# Substitutions in a minibinder against a Chloropicon histidine triad hydrolase

The target was a histidine triad hydrolase from Chloropicon.

Target sequence: MAPIETEEGFEVWPQLSDSKHVVCKWKLSTVYMMDDTNYPCWLVLVPRRKGAEEISDLSENDQQELMREMMKASNALKSLFNPAKMNIAAIGNMCRQLHIHVTARTTEDPSWPGPCYGLPMKKFDEAGLAKMLETLRAKFDE

Starting binder: GMSKRENKEFDRKKARMDELAAIIDKLQKQIAAVGPGSELDKKLQAQLNVAQAEYASLAYQVF

Structure prediction before any mutation:
Amino acid sequence: MAPIETEEGFEVWPQLSDSKHVVCKWKLSTVYMMDDTNYPCWLVLVPRRKGAEEISDLSENDQQELMREMMKASNALKSLFNPAKMNIAAIGNMCRQLHIHVTARTTEDPSWPGPCYGLPMKKFDEAGLAKMLETLRAKFDE
Amino acid sequence: GMSKRENKEFDRKKARMDELAAIIDKLQKQIAAVGPGSELDKKLQAQLNVAQAEYASLAYQVF
Repeated sequence: MAPIETEEGFEVWPQLSDSKHVVCKWKLSTVYMMDDTNYPCWLVLVPRRKGAEEISDLSENDQQELMREMMKASNALKSLFNPAKMNIAAIGNMCRQLHIHVTARTTEDPSWPGPCYGLPMKKFDEAGLAKMLETLRAKFDE
Repeated sequence: GMSKRENKEFDRKKARMDELAAIIDKLQKQIAAVGPGSELDKKLQAQLNVAQAEYASLAYQVF
């Protein structure tokens, strides 16, 4: 089946938007941030392509754009937070709509040195959320 | 999107995760109040480990 090359008919799954905040929309992906302060910042990129479940379902051009967007996210978080490591993952065994986790990690975070997906989220308060979104949006506008 | 069955399973797991998160929070507060080294502390720590393991098992499935 030929890959879809437009965002026509795309809707984010409620399971994917759950517990997240929209940061911005890039050419291919909507950028979410997990509502979780356990880590410096945890972004989730959702390519706006109906029916995409794997990176390989994207057209070649969209795969390249996704790589550019992943690097944009990762480099921004490195600049802002000076993390010990970046973790980038495509999982989605249950929530199959294609999404990419981009998470800044520190040696002090509560999951270190393991993956960050197994602990209860520690929600932002209203002021902290607003400040983080402002910071990210300003950085992404540079 | 997800099928009806897949949605029910996802919702059930998320609901259990919310329940476990509340249990974990309560246990952590009880542990902080008791202080280290007592038999109650050891008992609460064991309960916390079990709840955290179940939470993690579910969380890895939904991301």

All structures and binding effects described here were computed, and would need testing by experiment.

## Glu6Arg/Lys13Arg

In the binder's first helix, Glu6 formed a salt bridge with target Arg96, and Lys13 lay against target Met94. Replacing both with arginine was predicted to be deleterious, so the starting design remained the parent. The binder shifted, bringing Arg6 onto target Trp13 and loosening its hold on target Met94 and Gln15. Charge reversal near Arg96 was a plausible cause, though the substitutions were not separated.

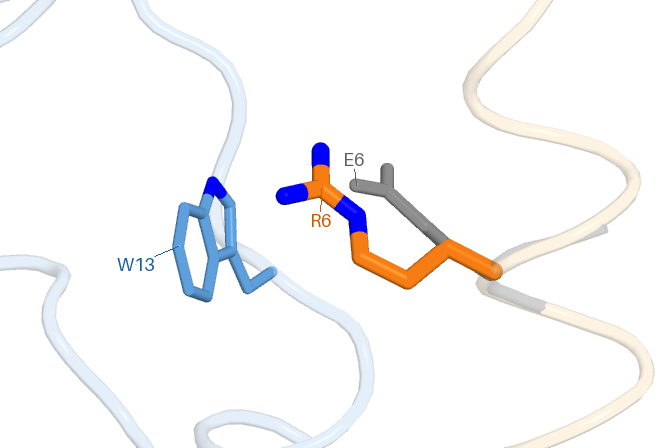
Glu6Arg near target Trp13, with the parent overlaid on the new pose; the old side chain is gray, the new one orange and the target blue. Throughout, dashed lines are the polar contacts of just the one model drawn; only those that persist from model to model count as bonds in the text.

## Asn7Ser/Phe63Leu

Binder Asn7, in helix 1, hydrogen-bonded to target Gln15, while the terminal Phe63 sat among target Met34, Trp42, His101 and Tyr117. Predicted affinity increased, and this mutant became the parent. Ser7 hardly reached Gln15. Leu63 exchanged Met34 for target Ile91 and lost a backbone hydrogen bond to target His99. Leucine may have fitted the pocket more easily, but either substitution could have supplied the gain.

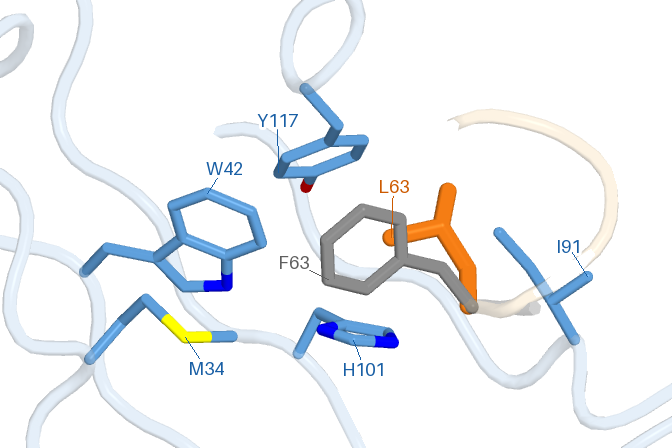
Phe63Leu among target Met34, Trp42, Ile91, His101 and Tyr117.

## Glu9Tyr

Glu9 in helix 1 rested on target Met94. Tyrosine here was predicted to be deleterious and was dropped. It touched the same methionine, so the contacts offered no explanation.

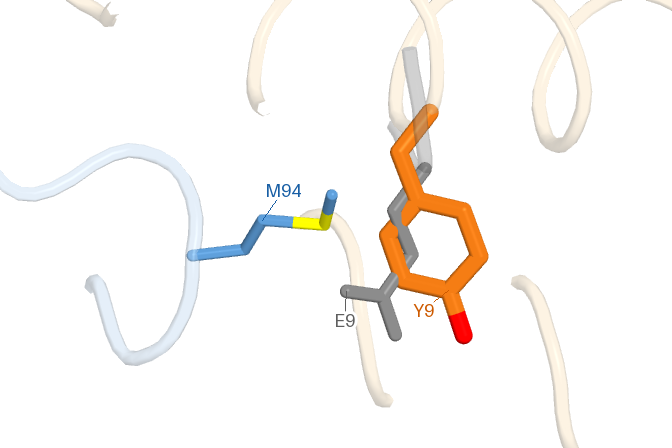
Glu9Tyr beside target Met94.

## Ile24Phe

Farther along helix 1, Ile24 contacted target Pro120. Phenylalanine was predicted to be neutral, and the parent was retained. The ring and binder Gln52 both reached target Leu119, while binder Ala59 left target Gly118. These changes may have offset one another.

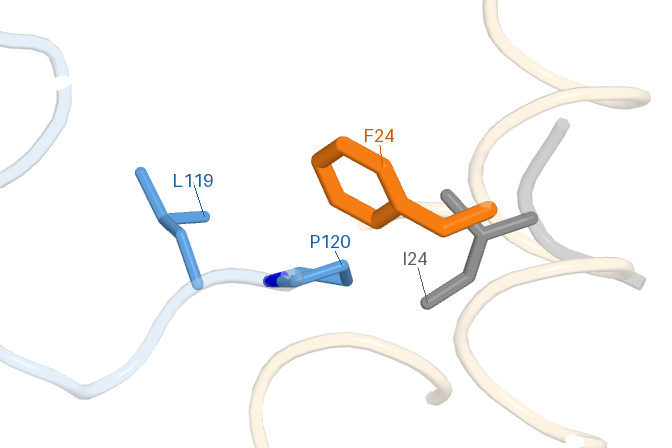
Ile24Phe with target Leu119 and Pro120.

## Tyr55Trp

Tyr55, in the binder's second helix, covered the target loop at Gly118, Leu119 and Pro120. With tryptophan, predicted affinity decreased, so tyrosine stayed. Trp55 touched the same residues, but its bulk apparently disturbed its neighbors: despite new contacts elsewhere, binder Ala59 and Tyr60 lost Gly118, and Leu63 lost target Ile91.

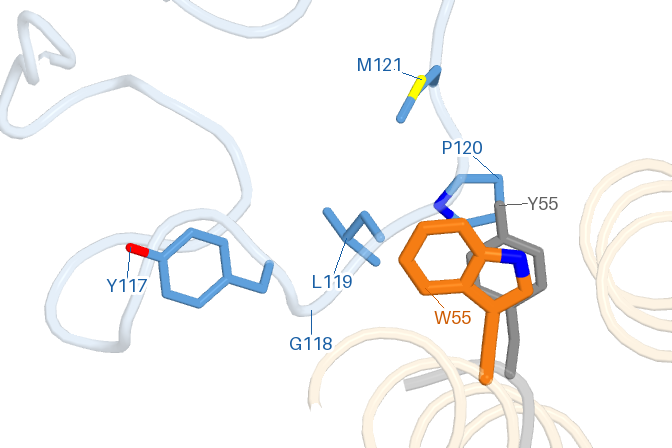
Tyr55Trp against the target loop from Tyr117 to Met121.

## Leu63Lys

The binder's terminal Leu63 lay against target Trp42, Ile91, His101 and Tyr117, its backbone bonded to target Gly92. Lysine was predicted to be beneficial and was carried forward. It kept Trp42 and His101, hydrogen-bonded to the backbone of Tyr117, and used its own backbone to bond with target His99 and His101. These polar interactions probably outweighed the lost packing and Gly92 bond.

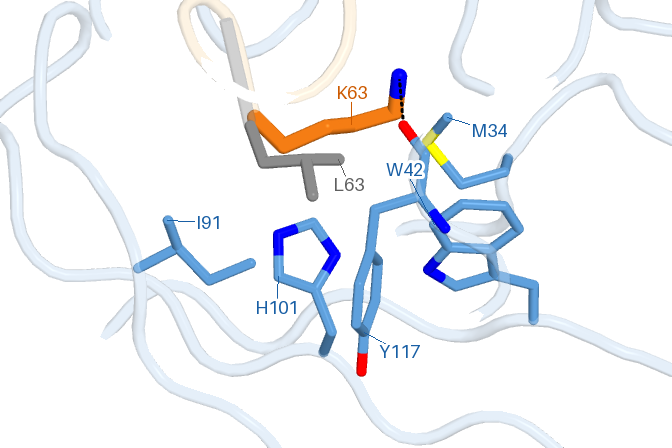
Leu63Lys among target Met34, Trp42, Ile91, His101 and Tyr117.

## Lys63Tyr

Tyrosine next replaced Lys63, whose side chain had bonded to the backbone of target Tyr117. Predicted affinity decreased, leaving the parent unchanged. Tyr63 gained target Met34 and Met121 but gave up that bond and the contact with target Trp42. An aromatic ring may have suited this pocket less well than an aliphatic chain.

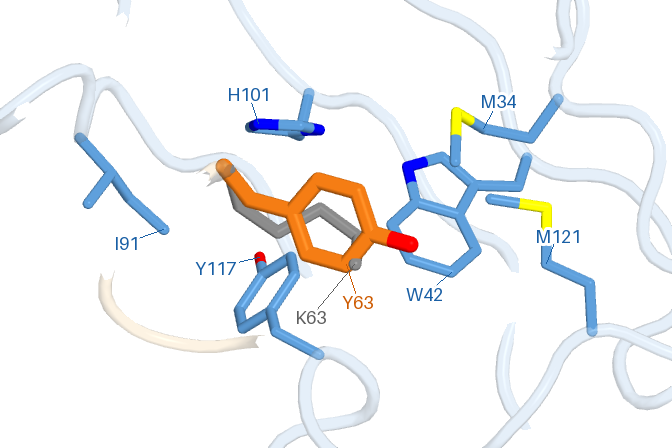
Lys63Tyr with target Met34, Trp42, His101, Tyr117 and Met121.

## Phe10Trp/Tyr60Leu

Phe10 in helix 1 touched target Gln15, and Tyr60 in helix 2 touched target Tyr117 and Gly118. The double substitution was predicted to be neutral and was not adopted. Trp10 added target Met94, whereas Leu60 lost Gly118 and binder Ala21 lost target Pro120. A gain at one site may have balanced a loss at the other.

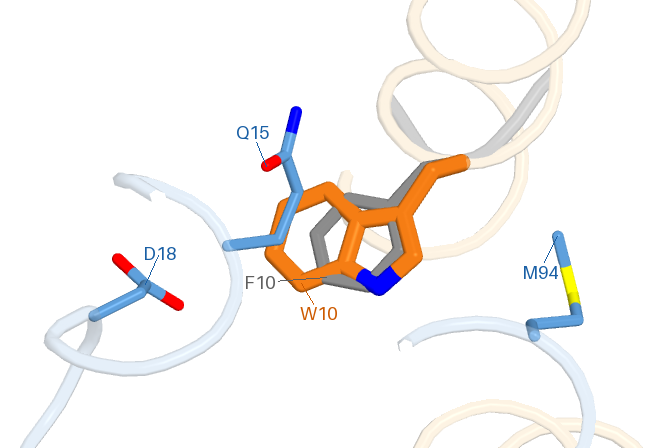
Phe10Trp near target Gln15, Asp18 and Met94.

## Tyr55Leu

Leucine replaced the binder's Tyr55, which spanned target Gly118 to Pro120. Predicted affinity decreased sharply, and the mutant was discarded. Leu55 reached only Pro120, and binder Ala21 and Ala56 also lost contact with the loop. The flat ring seemed to help seat both helices there.

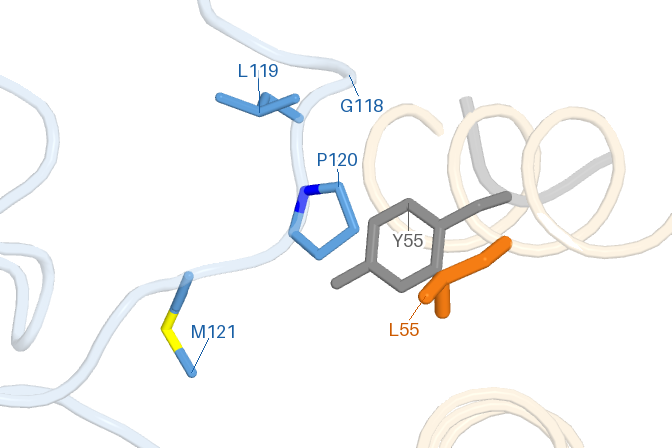
Tyr55Leu beside target Gly118, Leu119, Pro120 and Met121.

## Gly1Asp/Glu6Pro

At the binder's N terminus, Gly1 grazed target Trp13, and nearby Glu6 paired with target Arg96. This mutant was predicted to be deleterious and was set aside. Asp1 lay near the like charge of target Glu11, while Pro6 made no lasting contact. Repulsion, the missing salt bridge and proline's tendency to disrupt helices could each have contributed.

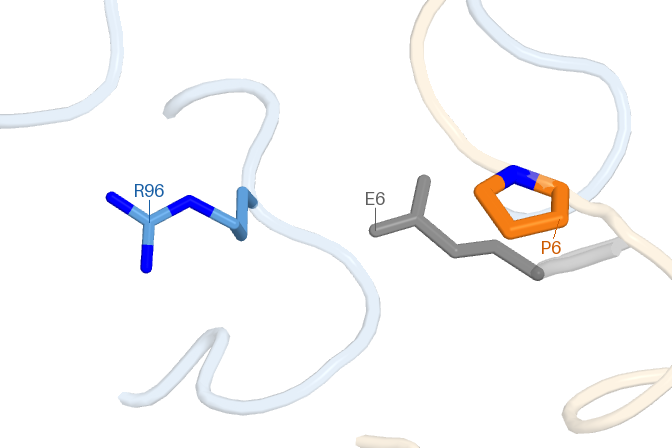
Glu6Pro and target Arg96.

## Tyr55Ala/Tyr60Met

Together, the two helix 2 tyrosines covered target Tyr117 through Pro120. Predicted affinity decreased when they were replaced, so both were kept. Ala55 scarcely reached Pro120, and binder Ala21 and Ala56 again left the loop. Met60 preserved the old packing and added a backbone hydrogen bond with Tyr117, perhaps softening the loss of the ring at 55.

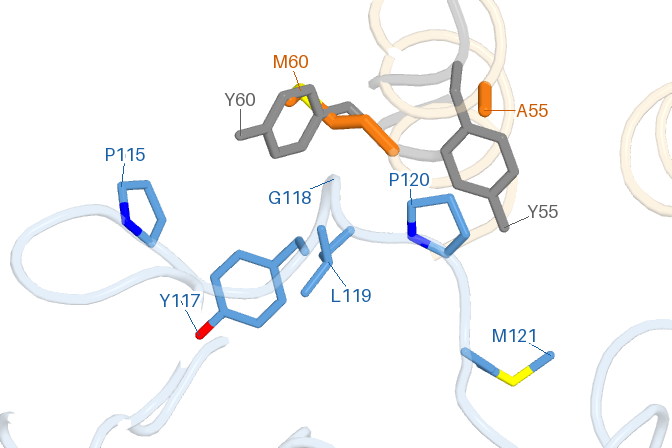
Tyr55Ala/Tyr60Met along target Pro115 and Tyr117 to Met121.

## Gly1Ser

Binder Gly1 made only glancing contact with target Trp13. Serine left predicted affinity essentially unchanged and was not retained. Its contact was equally faint, suggesting that this end of the chain contributed little.

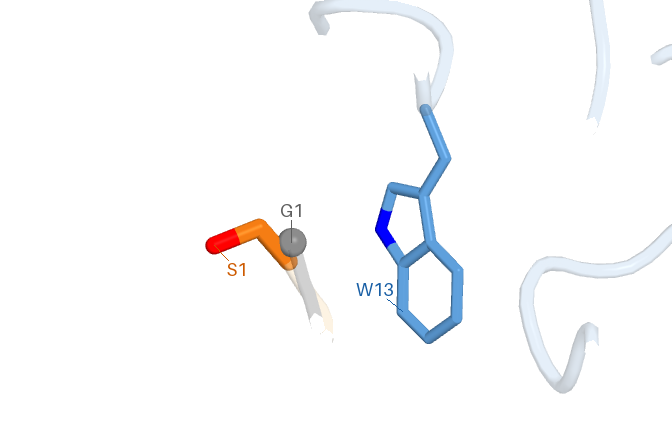
Gly1Ser near target Trp13.

## Glu6Lys

Binder Glu6, the partner of target Arg96, was now changed alone. Lysine was predicted to be strongly deleterious and was rejected. Lys6 merely brushed target Met94, and binder Met2 lost target Cys95. The likely cost was the exchange of a salt bridge for a positive charge near the arginine.

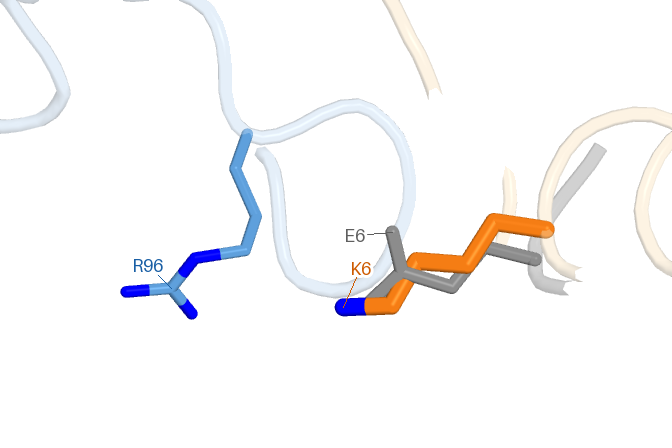
Glu6Lys and target Arg96.

## Phe10Trp/Lys63Ile

Binder Phe10 rested on target Gln15, while Lys63 lay against target Trp42 and His101 and bonded to Tyr117. The pair of substitutions was predicted to be beneficial, giving a new parent. Trp10 extended across target Gln15, Asp18 and Met94. Ile63 lost lysine's side-chain bond but packed against target Ile91 and Tyr117, keeping the backbone bonds to His99 and His101. Fuller packing at either site could have explained the gain, as neither substitution was tested alone.

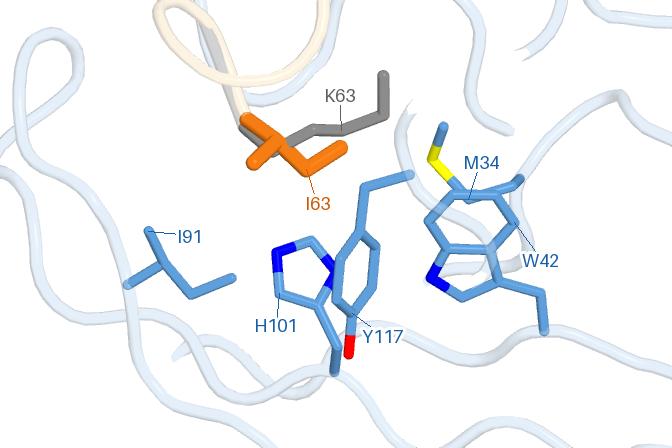
Lys63Ile among target Met34, Trp42, Ile91, His101 and Tyr117.

## Trp10Arg/Ala56Gln

Binder Trp10 bridged target Gln15, Asp18 and Met94, and Ala56 in helix 2 sat against target Gly118. A large decrease in predicted affinity followed, and the parent stood. Although Arg10 formed a salt bridge with target Asp18, the binder shifted, its Met2 lost its former partners, and Gln56 hardly met Gly118. Losing the ring, crowding the loop, or both may have been responsible.

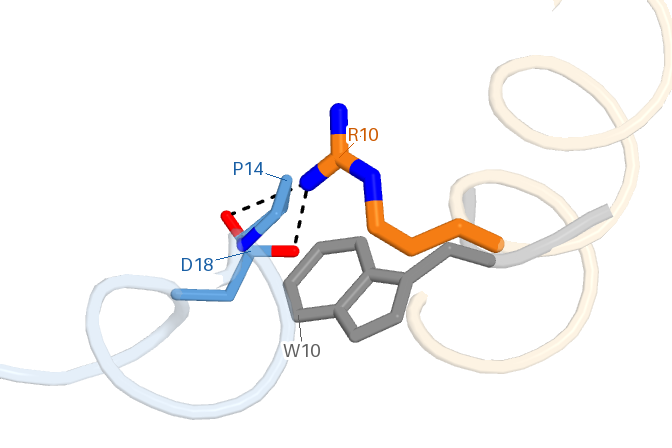
Trp10Arg near target Pro14 and Asp18, with the parent overlaid on the new pose.

## Ala59Trp

Ala59 in helix 2 also faced target Gly118. Tryptophan was predicted to be strongly deleterious, so alanine remained. Trp59 reached target Trp42, Tyr117 and Met121 as well, but binder Ile63 lost Trp42, and Ala56 and Tyr60 lost Gly118. The large ring apparently made its contacts by displacing more useful ones.

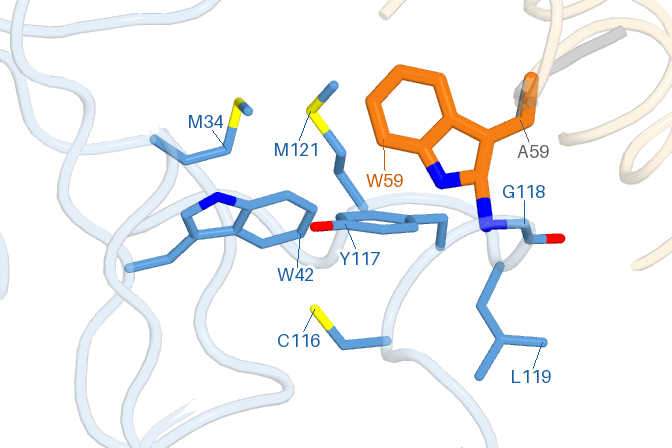
Ala59Trp with target Met34, Trp42, Tyr117, Gly118 and Met121.

## Lys14Gln/Ile24Ser

In helix 1, Lys14 formed a salt bridge with target Asp18, while Ile24 by now only skimmed target Pro120. Predicted affinity decreased, and neither substitution was kept. Neither new residue held a stable contact with the target. The salt bridge seemed the greater loss, although the effects were not separated.

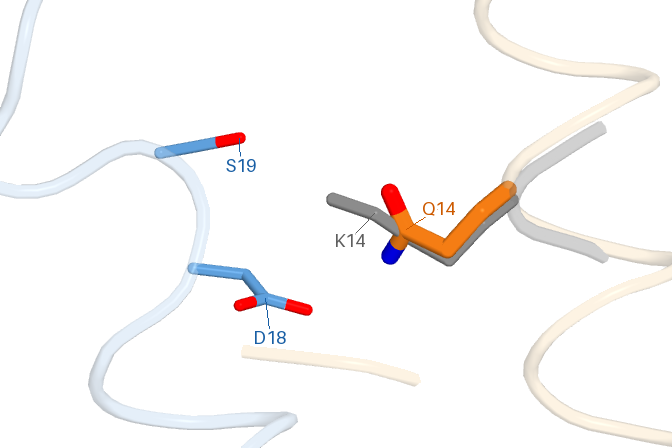
Lys14Gln near target Asp18 and Ser19.

## Trp10Leu/Tyr60Leu

Leucines replaced binder Trp10, which covered target Gln15, Asp18 and Met94, and Tyr60, which lay on target Tyr117 and Gly118. The mutant was predicted to be deleterious. Leu10 touched only Gln15 and target Cys95, and Leu60 had little contact even with Tyr117. The smaller side chains probably covered these surfaces less well.

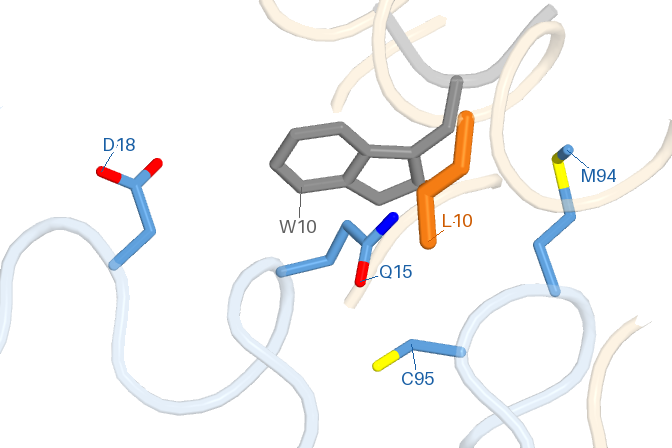
Trp10Leu with target Gln15, Asp18, Met94 and Cys95.

## The final design: Asn7Ser/Phe10Trp/Phe63Ile

The Phe10Trp/Lys63Ile mutant, which had inherited Ser7, was the best design overall. Its predicted affinity was far higher than that of the starting binder, and its interface was modelled with confidence.

Final binder: GMSKRESKEWDRKKARMDELAAIIDKLQKQIAAVGPGSELDKKLQAQLNVAQAEYASLAYQVI

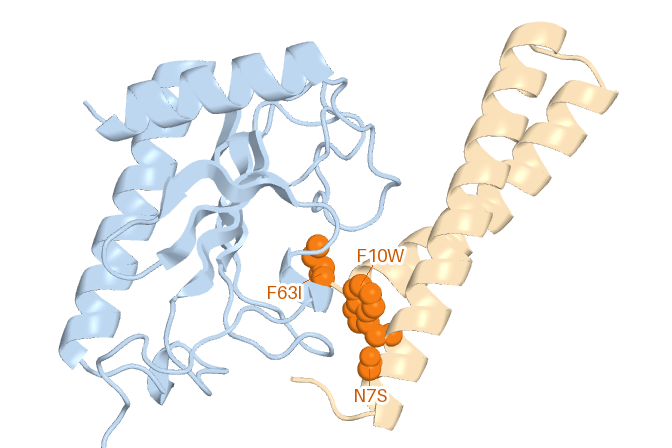
The final complex, with the target pale blue, the binder pale orange and the side chains of Asn7Ser/Phe10Trp/Phe63Ile as orange spheres.

## What the target wanted from a binder

At binder position 63, the predictions favored a nonaromatic side chain against target Trp42 and His101, with backbone hydrogen bonds to His99 and His101. Both lysine and isoleucine provided this.

Along helix 1, they favored complementary charges: Glu6 opposite target Arg96 and, on less direct evidence, Lys14 opposite target Asp18. Between them, an aromatic residue appeared to suit position 10, with tryptophan spanning target Gln15, Asp18 and Met94. Binder Met2, Ser7, Glu9 and Lys13 completed this patch.

Along helix 2, the preferred surface for the target's Tyr117 to Pro120 loop combined Tyr55 and Tyr60 with small residues at 56 and 59. The evidence was firmest for Tyr55 and Ala59, which were changed individually.

The predictions argued against a positive charge or proline at 6, tyrosine at 9 or 63, either a smaller or a larger side chain at 55, and bulk at 59, where new contacts came at the expense of existing ones.